# Redesigning a nanobody against UPF0102 protein HRM2_30940

The target is UPF0102 protein HRM2_30940, from Desulfobacteraceae: MENQKQRLGRLAEDAAQAFLENQGFTIVERNYRTRVAEIDIVAKEAETLVFVEVKARGAFSRGGPREAVSLAKQQKIILGARFFLMERGLVDVRVRFDVVAVYEENNAFRIELIRNAFQTD

The starting binder is a 125-residue nanobody: QVQLQESGGGLVQPGGSLRLSCAASGFRPSISAMGWFRQAPGKEREFVAASNLSDGSTNYADSVKGRFTISTDNAKNTVYLQMNSLNSGDTAVYYCAAGIVIYPSGKLAFAFQYWGQGTQVTVSS

The site combines a helix on the target, running through Leu11, Ala15, Phe19 and Asn22, with a strand from Ala108 to Ile111. The nanobody's CDR3 loop lies against the helix and pairs with the strand through the backbone of binder Phe110 and Phe112. Numbering is sequential along each chain, without an antibody scheme.

Every structure and outcome here is a computed prediction, and none comes from an experiment.

## Round 1: L108P and A109L

My guess, going by the prediction, is that L108P with A109L strengthens binding. Binder Leu109 keeps alanine's contact with target Phe109 and also reaches target Asn107. Binder position 108, which only grazed Asn107, loses steady contact as proline. Elsewhere, binder Ile102 leaves target Ala18 and Phe109, and binder Ser105 loses its hydrogen bond to target Arg10. A larger nonpolar side chain or a stiffer loop could outweigh those losses. Both replacements carry forward.

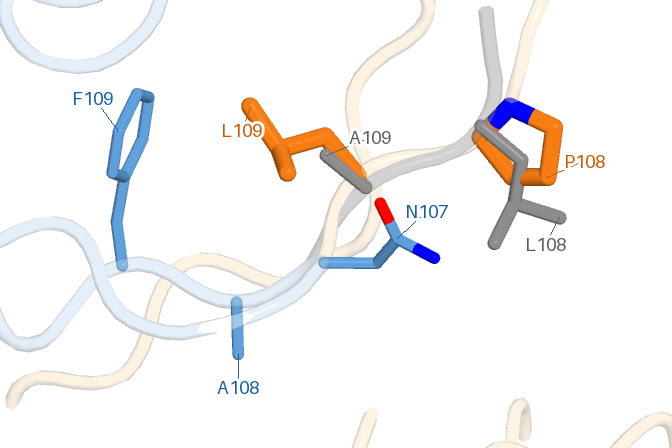
A109L and L108P beside target Asn107, Ala108 and Phe109, with old side chains gray, new ones orange and target residues blue. The close-ups each come from a single predicted structure, whose polar contacts are dashed; some don't hold up in repeat predictions, and the text doesn't count them.

## Round 2: S30N and P104H

S30N with P104H likely gives a binder on par with the best design so far. In CDR1, Asn30 keeps the backbone hydrogen bond to target Asn22 but trades serine's side-chain bond for packing. Binder His104 still touches target Leu11 and hydrogen-bonds to target Asp14, which proline simply rested against. These exchanges may cancel, and neither replacement is kept.

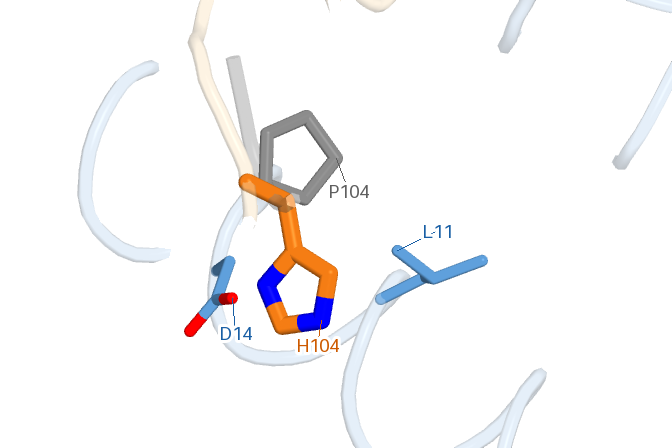
P104H beside target Leu11 and Asp14.

## Round 3: R28T

The R28T variant is predicted to bind about as tightly as the best design so far. Binder Arg28 hydrogen-bonds to the backbone of target Asn22, while the shorter threonine makes no lasting contact. That bond seems to be worth little, perhaps because water competes for it. Arginine stays for now.

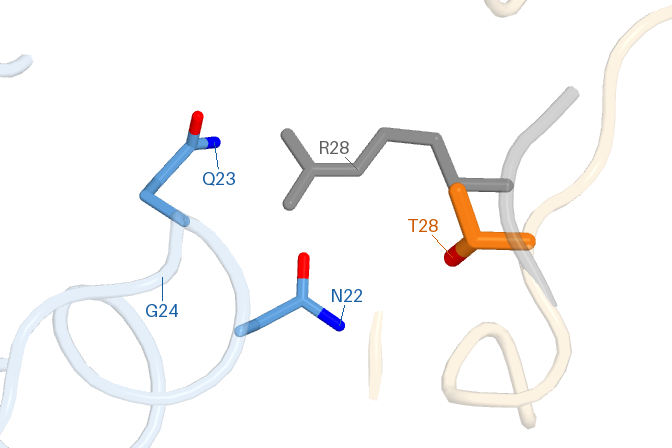
R28T near target Asn22, Gln23 and Gly24.

## Round 4: I102L

With I102L, the modelled binder holds the target more loosely. Binder Ile102 sits against Ala15 on the target helix, and leucine touches both Ala15 and Asp14. The two side chains are the same size but branch differently, so shape probably matters here more than extra contact. Isoleucine stays.

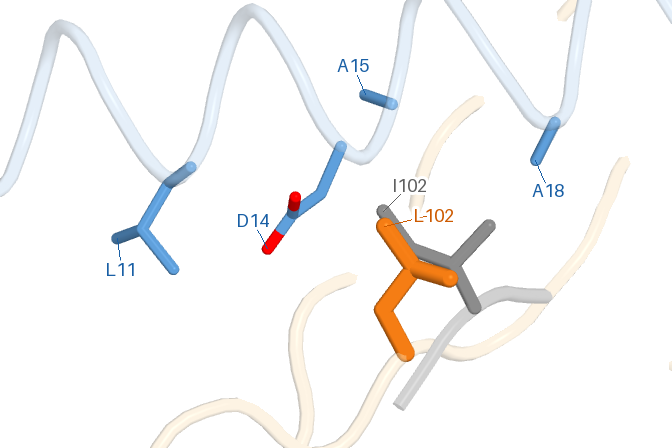
I102L beside target Leu11, Asp14, Ala15 and Ala18.

## Round 5: I102M and F112W

According to the prediction, the I102M and F112W variant binds worse than the best design so far. Binder Ile102 normally meets target Ala15, while binder Phe112 covers target Ala108 and bonds through its backbone to target Phe109 and Ile111. The variant cannot be placed reliably, so its contacts are unknown. Flexible methionine or bulky tryptophan could be responsible, and both are dropped.

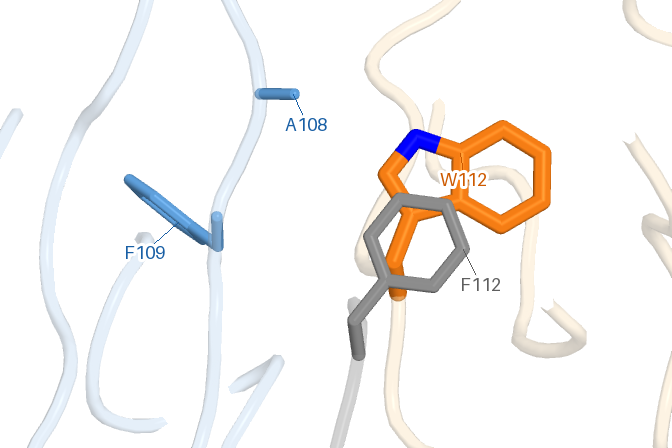
F112W beside target Ala108 and Phe109.

## Round 6: I31M, N59D, L109V and F112G

Given I31M, N59D, L109V and F112G, the variant is expected to fall far short of the best design so far, and its position on the target is uncertain. Binder Ile31 only brushed target Asn22, but binder Asn59, Leu109 and Phe112 all rested on the target's Asn107 to Phe109 stretch. Glycine removes a ring and loosens a paired backbone, making it one plausible cause. All four are discarded.

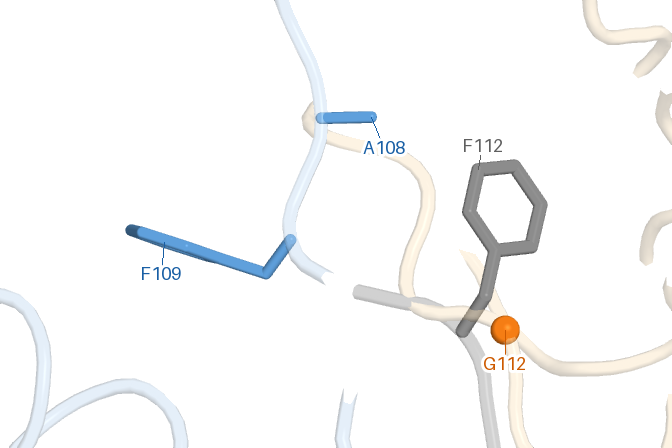
F112G beside target Ala108 and Phe109.

## Round 7: S30L and F112L

I would guess from the model that S30L with F112L weakens binding. Both positions keep their backbone hydrogen bonds. However, binder Leu30 cannot make serine's side-chain bond to target Asn22, and binder Leu112 no longer covers target Ala108. That side-chain bond also disappeared in round 2 without a net cost, so I suspect the missing ring. Neither replacement is kept.

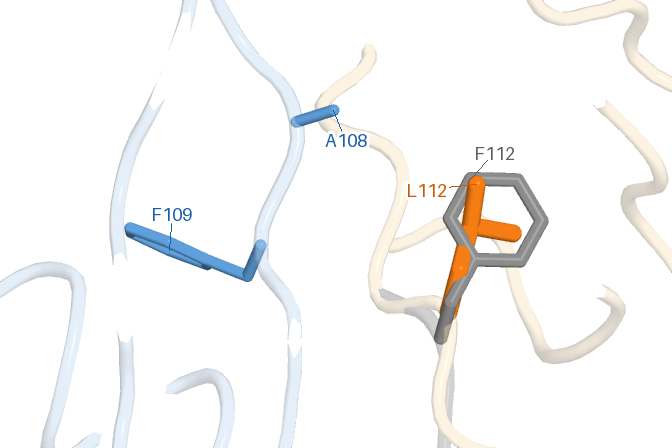
F112L beside target Ala108 and Phe109.

## Round 8: I100Y, I102F, F112V and Y114Q

I100Y, I102F, F112V and Y114Q together likely make a far poorer binder, with no dependable placement. Binder Ile100 and Ile102 lay over target Ala15, Ala18 and Asn22, where aromatic rings may be too bulky. The variant also gives up the binder's Phe112 ring and its Tyr114, which hydrogen-bonded to target Gln23. No single change can take the blame, and none is kept.

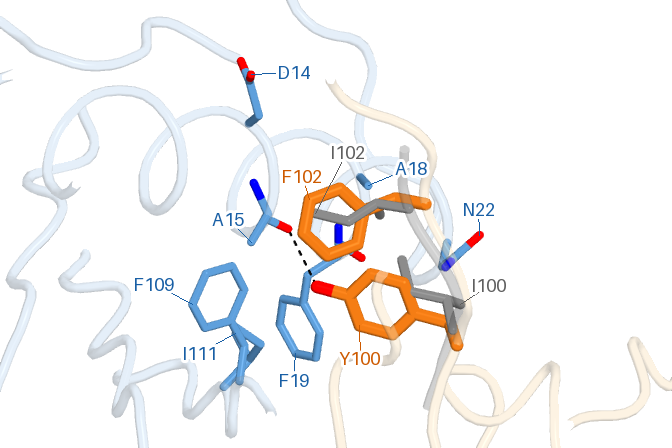
I100Y and I102F among target Asp14, Ala15, Ala18, Phe19, Asn22, Phe109 and Ile111.

## Round 9: I102T

The I102T variant is predicted to bind far less tightly than the best design so far, and it has no trustworthy docked structure. Threonine branches like isoleucine but is smaller and carries a hydroxyl, a poor partner for the methyl group of target Ala15. Alongside round 4, this suggests that binder position 102 needs both nonpolar character and a particular shape. Isoleucine remains.

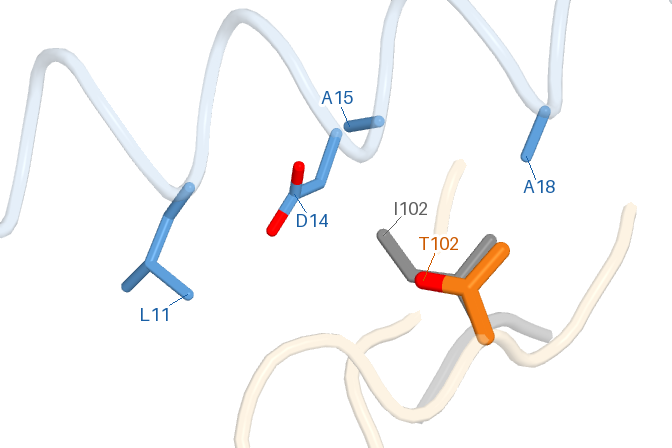
I102T beside target Leu11, Asp14, Ala15 and Ala18.

## Round 10: N59Y and S105Y

With N59Y and S105Y, computed binding is much looser. Binder Asn59, in CDR2, rested against target Asn107, while binder Ser105 had no steady partner. Either large ring might crowd the interface, but the complex is too uncertain for contacts to explain the result. Both are dropped.

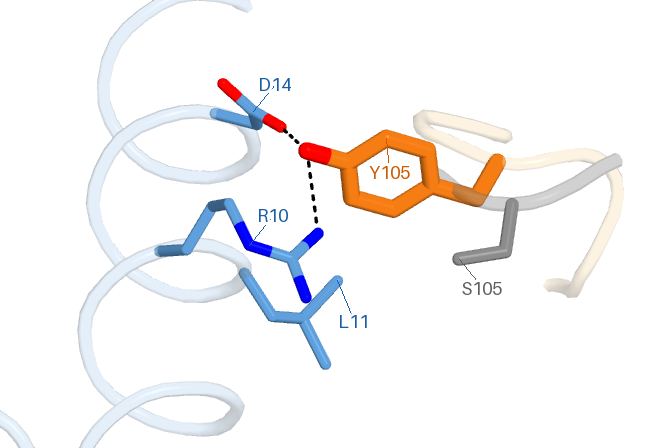
S105Y near target Arg10, Leu11 and Asp14.

## Round 11: I102V and F110L

The prediction has the I102V and F110L variant binding worse than the best design so far. Binder Val102 touches target Ala18 as well as Ala15. Binder Leu110 keeps the backbone bond to target Phe109 but loses the ring's contact with target Ala108. Valine may fill its space less well than isoleucine, though the two effects cannot be separated. Neither is kept.

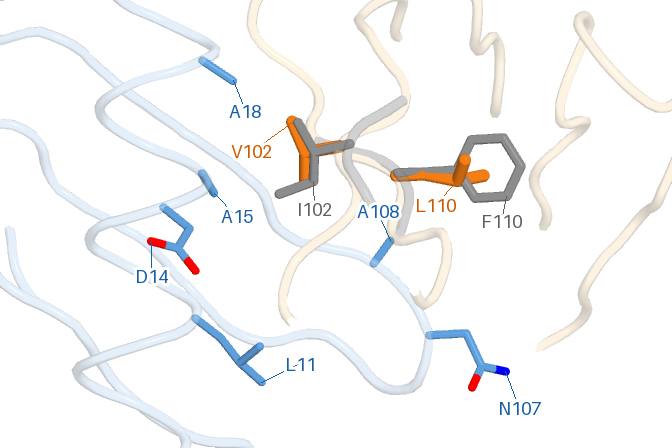
F110L and I102V beside target Leu11, Asp14, Ala15, Ala18, Asn107 and Ala108.

## Round 12: A111P

Given A111P, the variant is expected to fall well short of the best design so far, and it cannot be positioned with confidence. Binder Ala111 lightly touches target Ala15, Phe109 and Ile111, and both its neighbors bond to the target's backbone. Proline lacks an amide hydrogen and restricts the chain's angles, so it probably distorts this strand pairing. It is rejected.

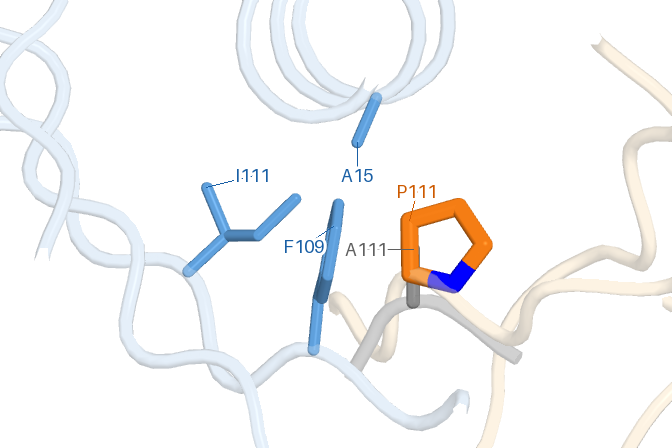
A111P beside target Ala15, Phe109 and Ile111.

## Round 13: R28L, F110S, A111V and Q113Y

My guess from the model is that R28L, F110S, A111V and Q113Y greatly strengthen binding. Binder Val111 settles against target Ala15 and Ile111, which alanine only skimmed. Binder Tyr113 keeps glutamine's contact with target Phe19 and trades a hydrogen bond to target Gln23 for bonding and packing with Asn22.

Meanwhile, binder Leu28 gives up arginine's bond to target Asn22, and binder Ser110 loses contact with target Ala108 while staying paired to Phe109. Fuller packing at 111 and 113 is a plausible explanation, although no replacement is isolated. All four carry forward.

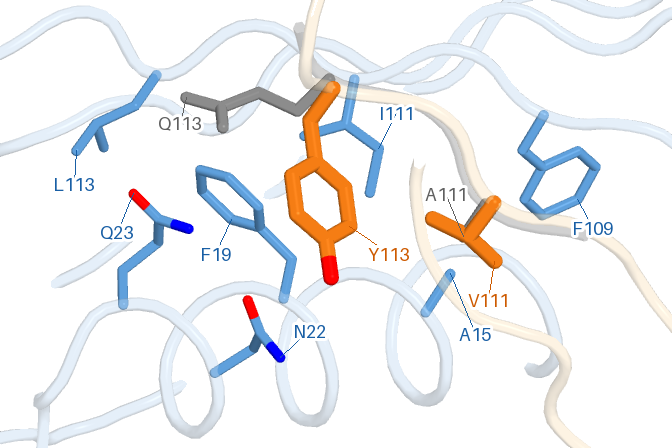
Q113Y and A111V among target Ala15, Phe19, Asn22, Gln23, Phe109, Ile111 and Leu113.

## Round 14: P104S and Y113Q

P104S with Y113Q likely makes a poorer binder than the best design so far. Binder Ser104 leaves target Leu11 and hydrogen-bonds to target Arg10 and Asp14. Binder Gln113 still touches target Phe19 and bonds to Asn22 and Gln23, but lacks tyrosine's packing against Asn22. The added hydrogen bonds apparently fail to make up for the lost packing. Both replacements are dropped.

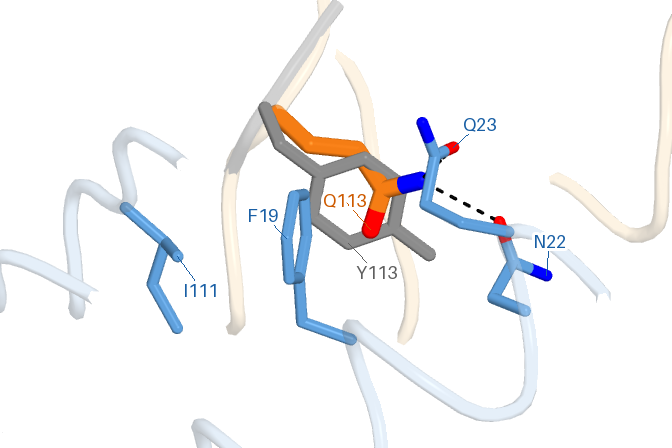
Y113Q beside target Phe19, Asn22, Gln23 and Ile111.

## Round 15: N52S and Y113Q

The N52S and Y113Q variant is predicted to bind much less tightly than the best design so far. Binder position 52 has no steady target contact either way, and Gln113 again loses the ring's packing against target Asn22. The repeated decline points toward tyrosine being useful, but the contacts do not explain why this drop is larger. Neither is kept.

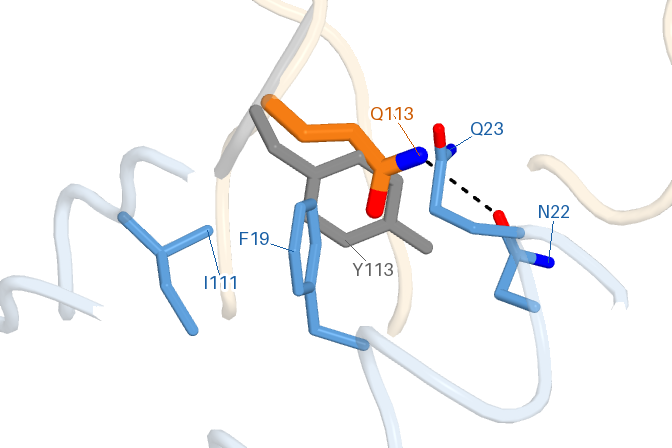
Y113Q beside target Phe19, Asn22, Gln23 and Ile111.

## Round 16: P104S and S110F

With P104S and S110F, modelled binding is about level with the best design so far. Binder Ser104 again swaps target Leu11 for bonds to Arg10 and Asp14. Binder Phe110 regains contact with target Ala108 and adds a backbone bond to target Asn107. Unless the effects cancel, neither side chain matters much, which would further implicate Y113Q in round 14. The design is unchanged.

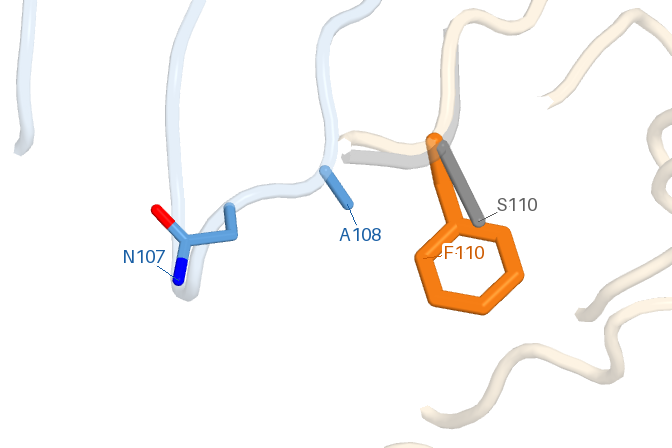
S110F beside target Asn107 and Ala108.

## Round 17: N59I, P108A, L109N and S110L

According to the prediction, N59I, P108A, L109N and S110L together bind far worse. Binder Ile59 loses asparagine's hydrogen bond to the backbone of target Asn106, and binder Ala108 loses proline's faint touch on target Asn107. Binder Asn109 reaches only target Phe109, whereas leucine also covered Asn107 and Ala108. Binder Leu110 adds a backbone bond to target Asn107, apparently too little to compensate. All four are discarded.

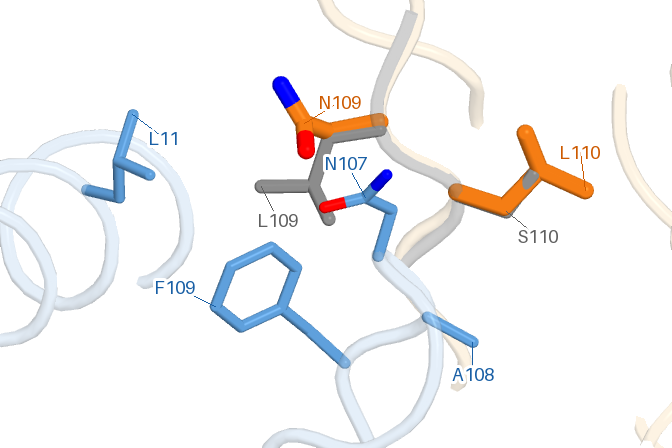
L109N and S110L beside target Leu11, Asn107, Ala108 and Phe109.

## Round 18: V111L

Given V111L, the variant is expected to surpass the best design so far. Binder Leu111 keeps valine's contacts with target Ala15 and Ile111 and extends to target Phe109, probably filling the nonpolar space between helix and strand more completely. Among other shifts, binder Phe37 meets target Glu105 as binder Phe47 loses its backbone bond to that residue. The replacement is kept.

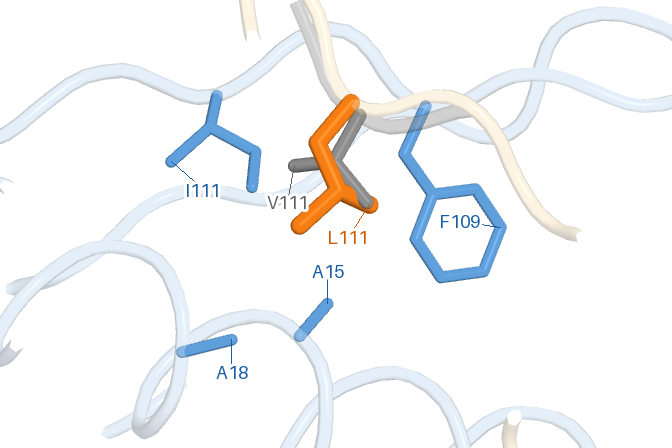
V111L among target Ala15, Ala18, Phe109 and Ile111.

## What this target wants

The best design overall comes from round 18 and carries R28L, L108P, A109L, F110S, A111L and Q113Y. It is predicted to bind far better than the start, with a confidently modelled interface.

Its sequence is: QVQLQESGGGLVQPGGSLRLSCAASGFLPSISAMGWFRQAPGKEREFVAASNLSDGSTNYADSVKGRFTISTDNAKNTVYLQMNSLNSGDTAVYYCAAGIVIYPSGKPLSLFYYWGQGTQVTVSS

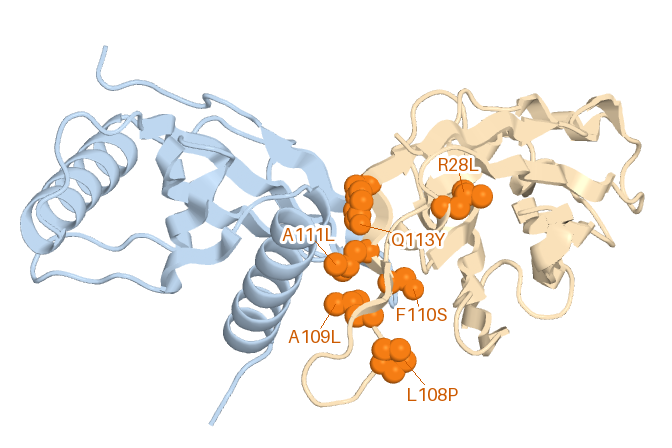
The final complex, with the target pale blue, the binder pale orange and the side chains that differ from the start as orange spheres.

The predictions favor a CDR3 that pairs its backbone with target Phe109 and Ile111 while laying nonpolar side chains against helix and strand. The clearest evidence, from single replacements, is for isoleucine at binder position 102, over target Ala15, and leucine at 111, between target Ala15, Phe109 and Ile111.

Combined replacements also support binder Leu109 and Phe112 against the strand, Tyr113 against target Phe19 and Asn22, and a small polar Asn59 beside target Asn107. Binder positions 28, 104 and 110 look more tolerant.

The predictions argue against proline at binder position 111, against a polar or reshaped side chain at 102 and, less directly, against replacing the rings at 112 and 113. On this surface, they tend to favor well-fitted packing over additional hydrogen bonds.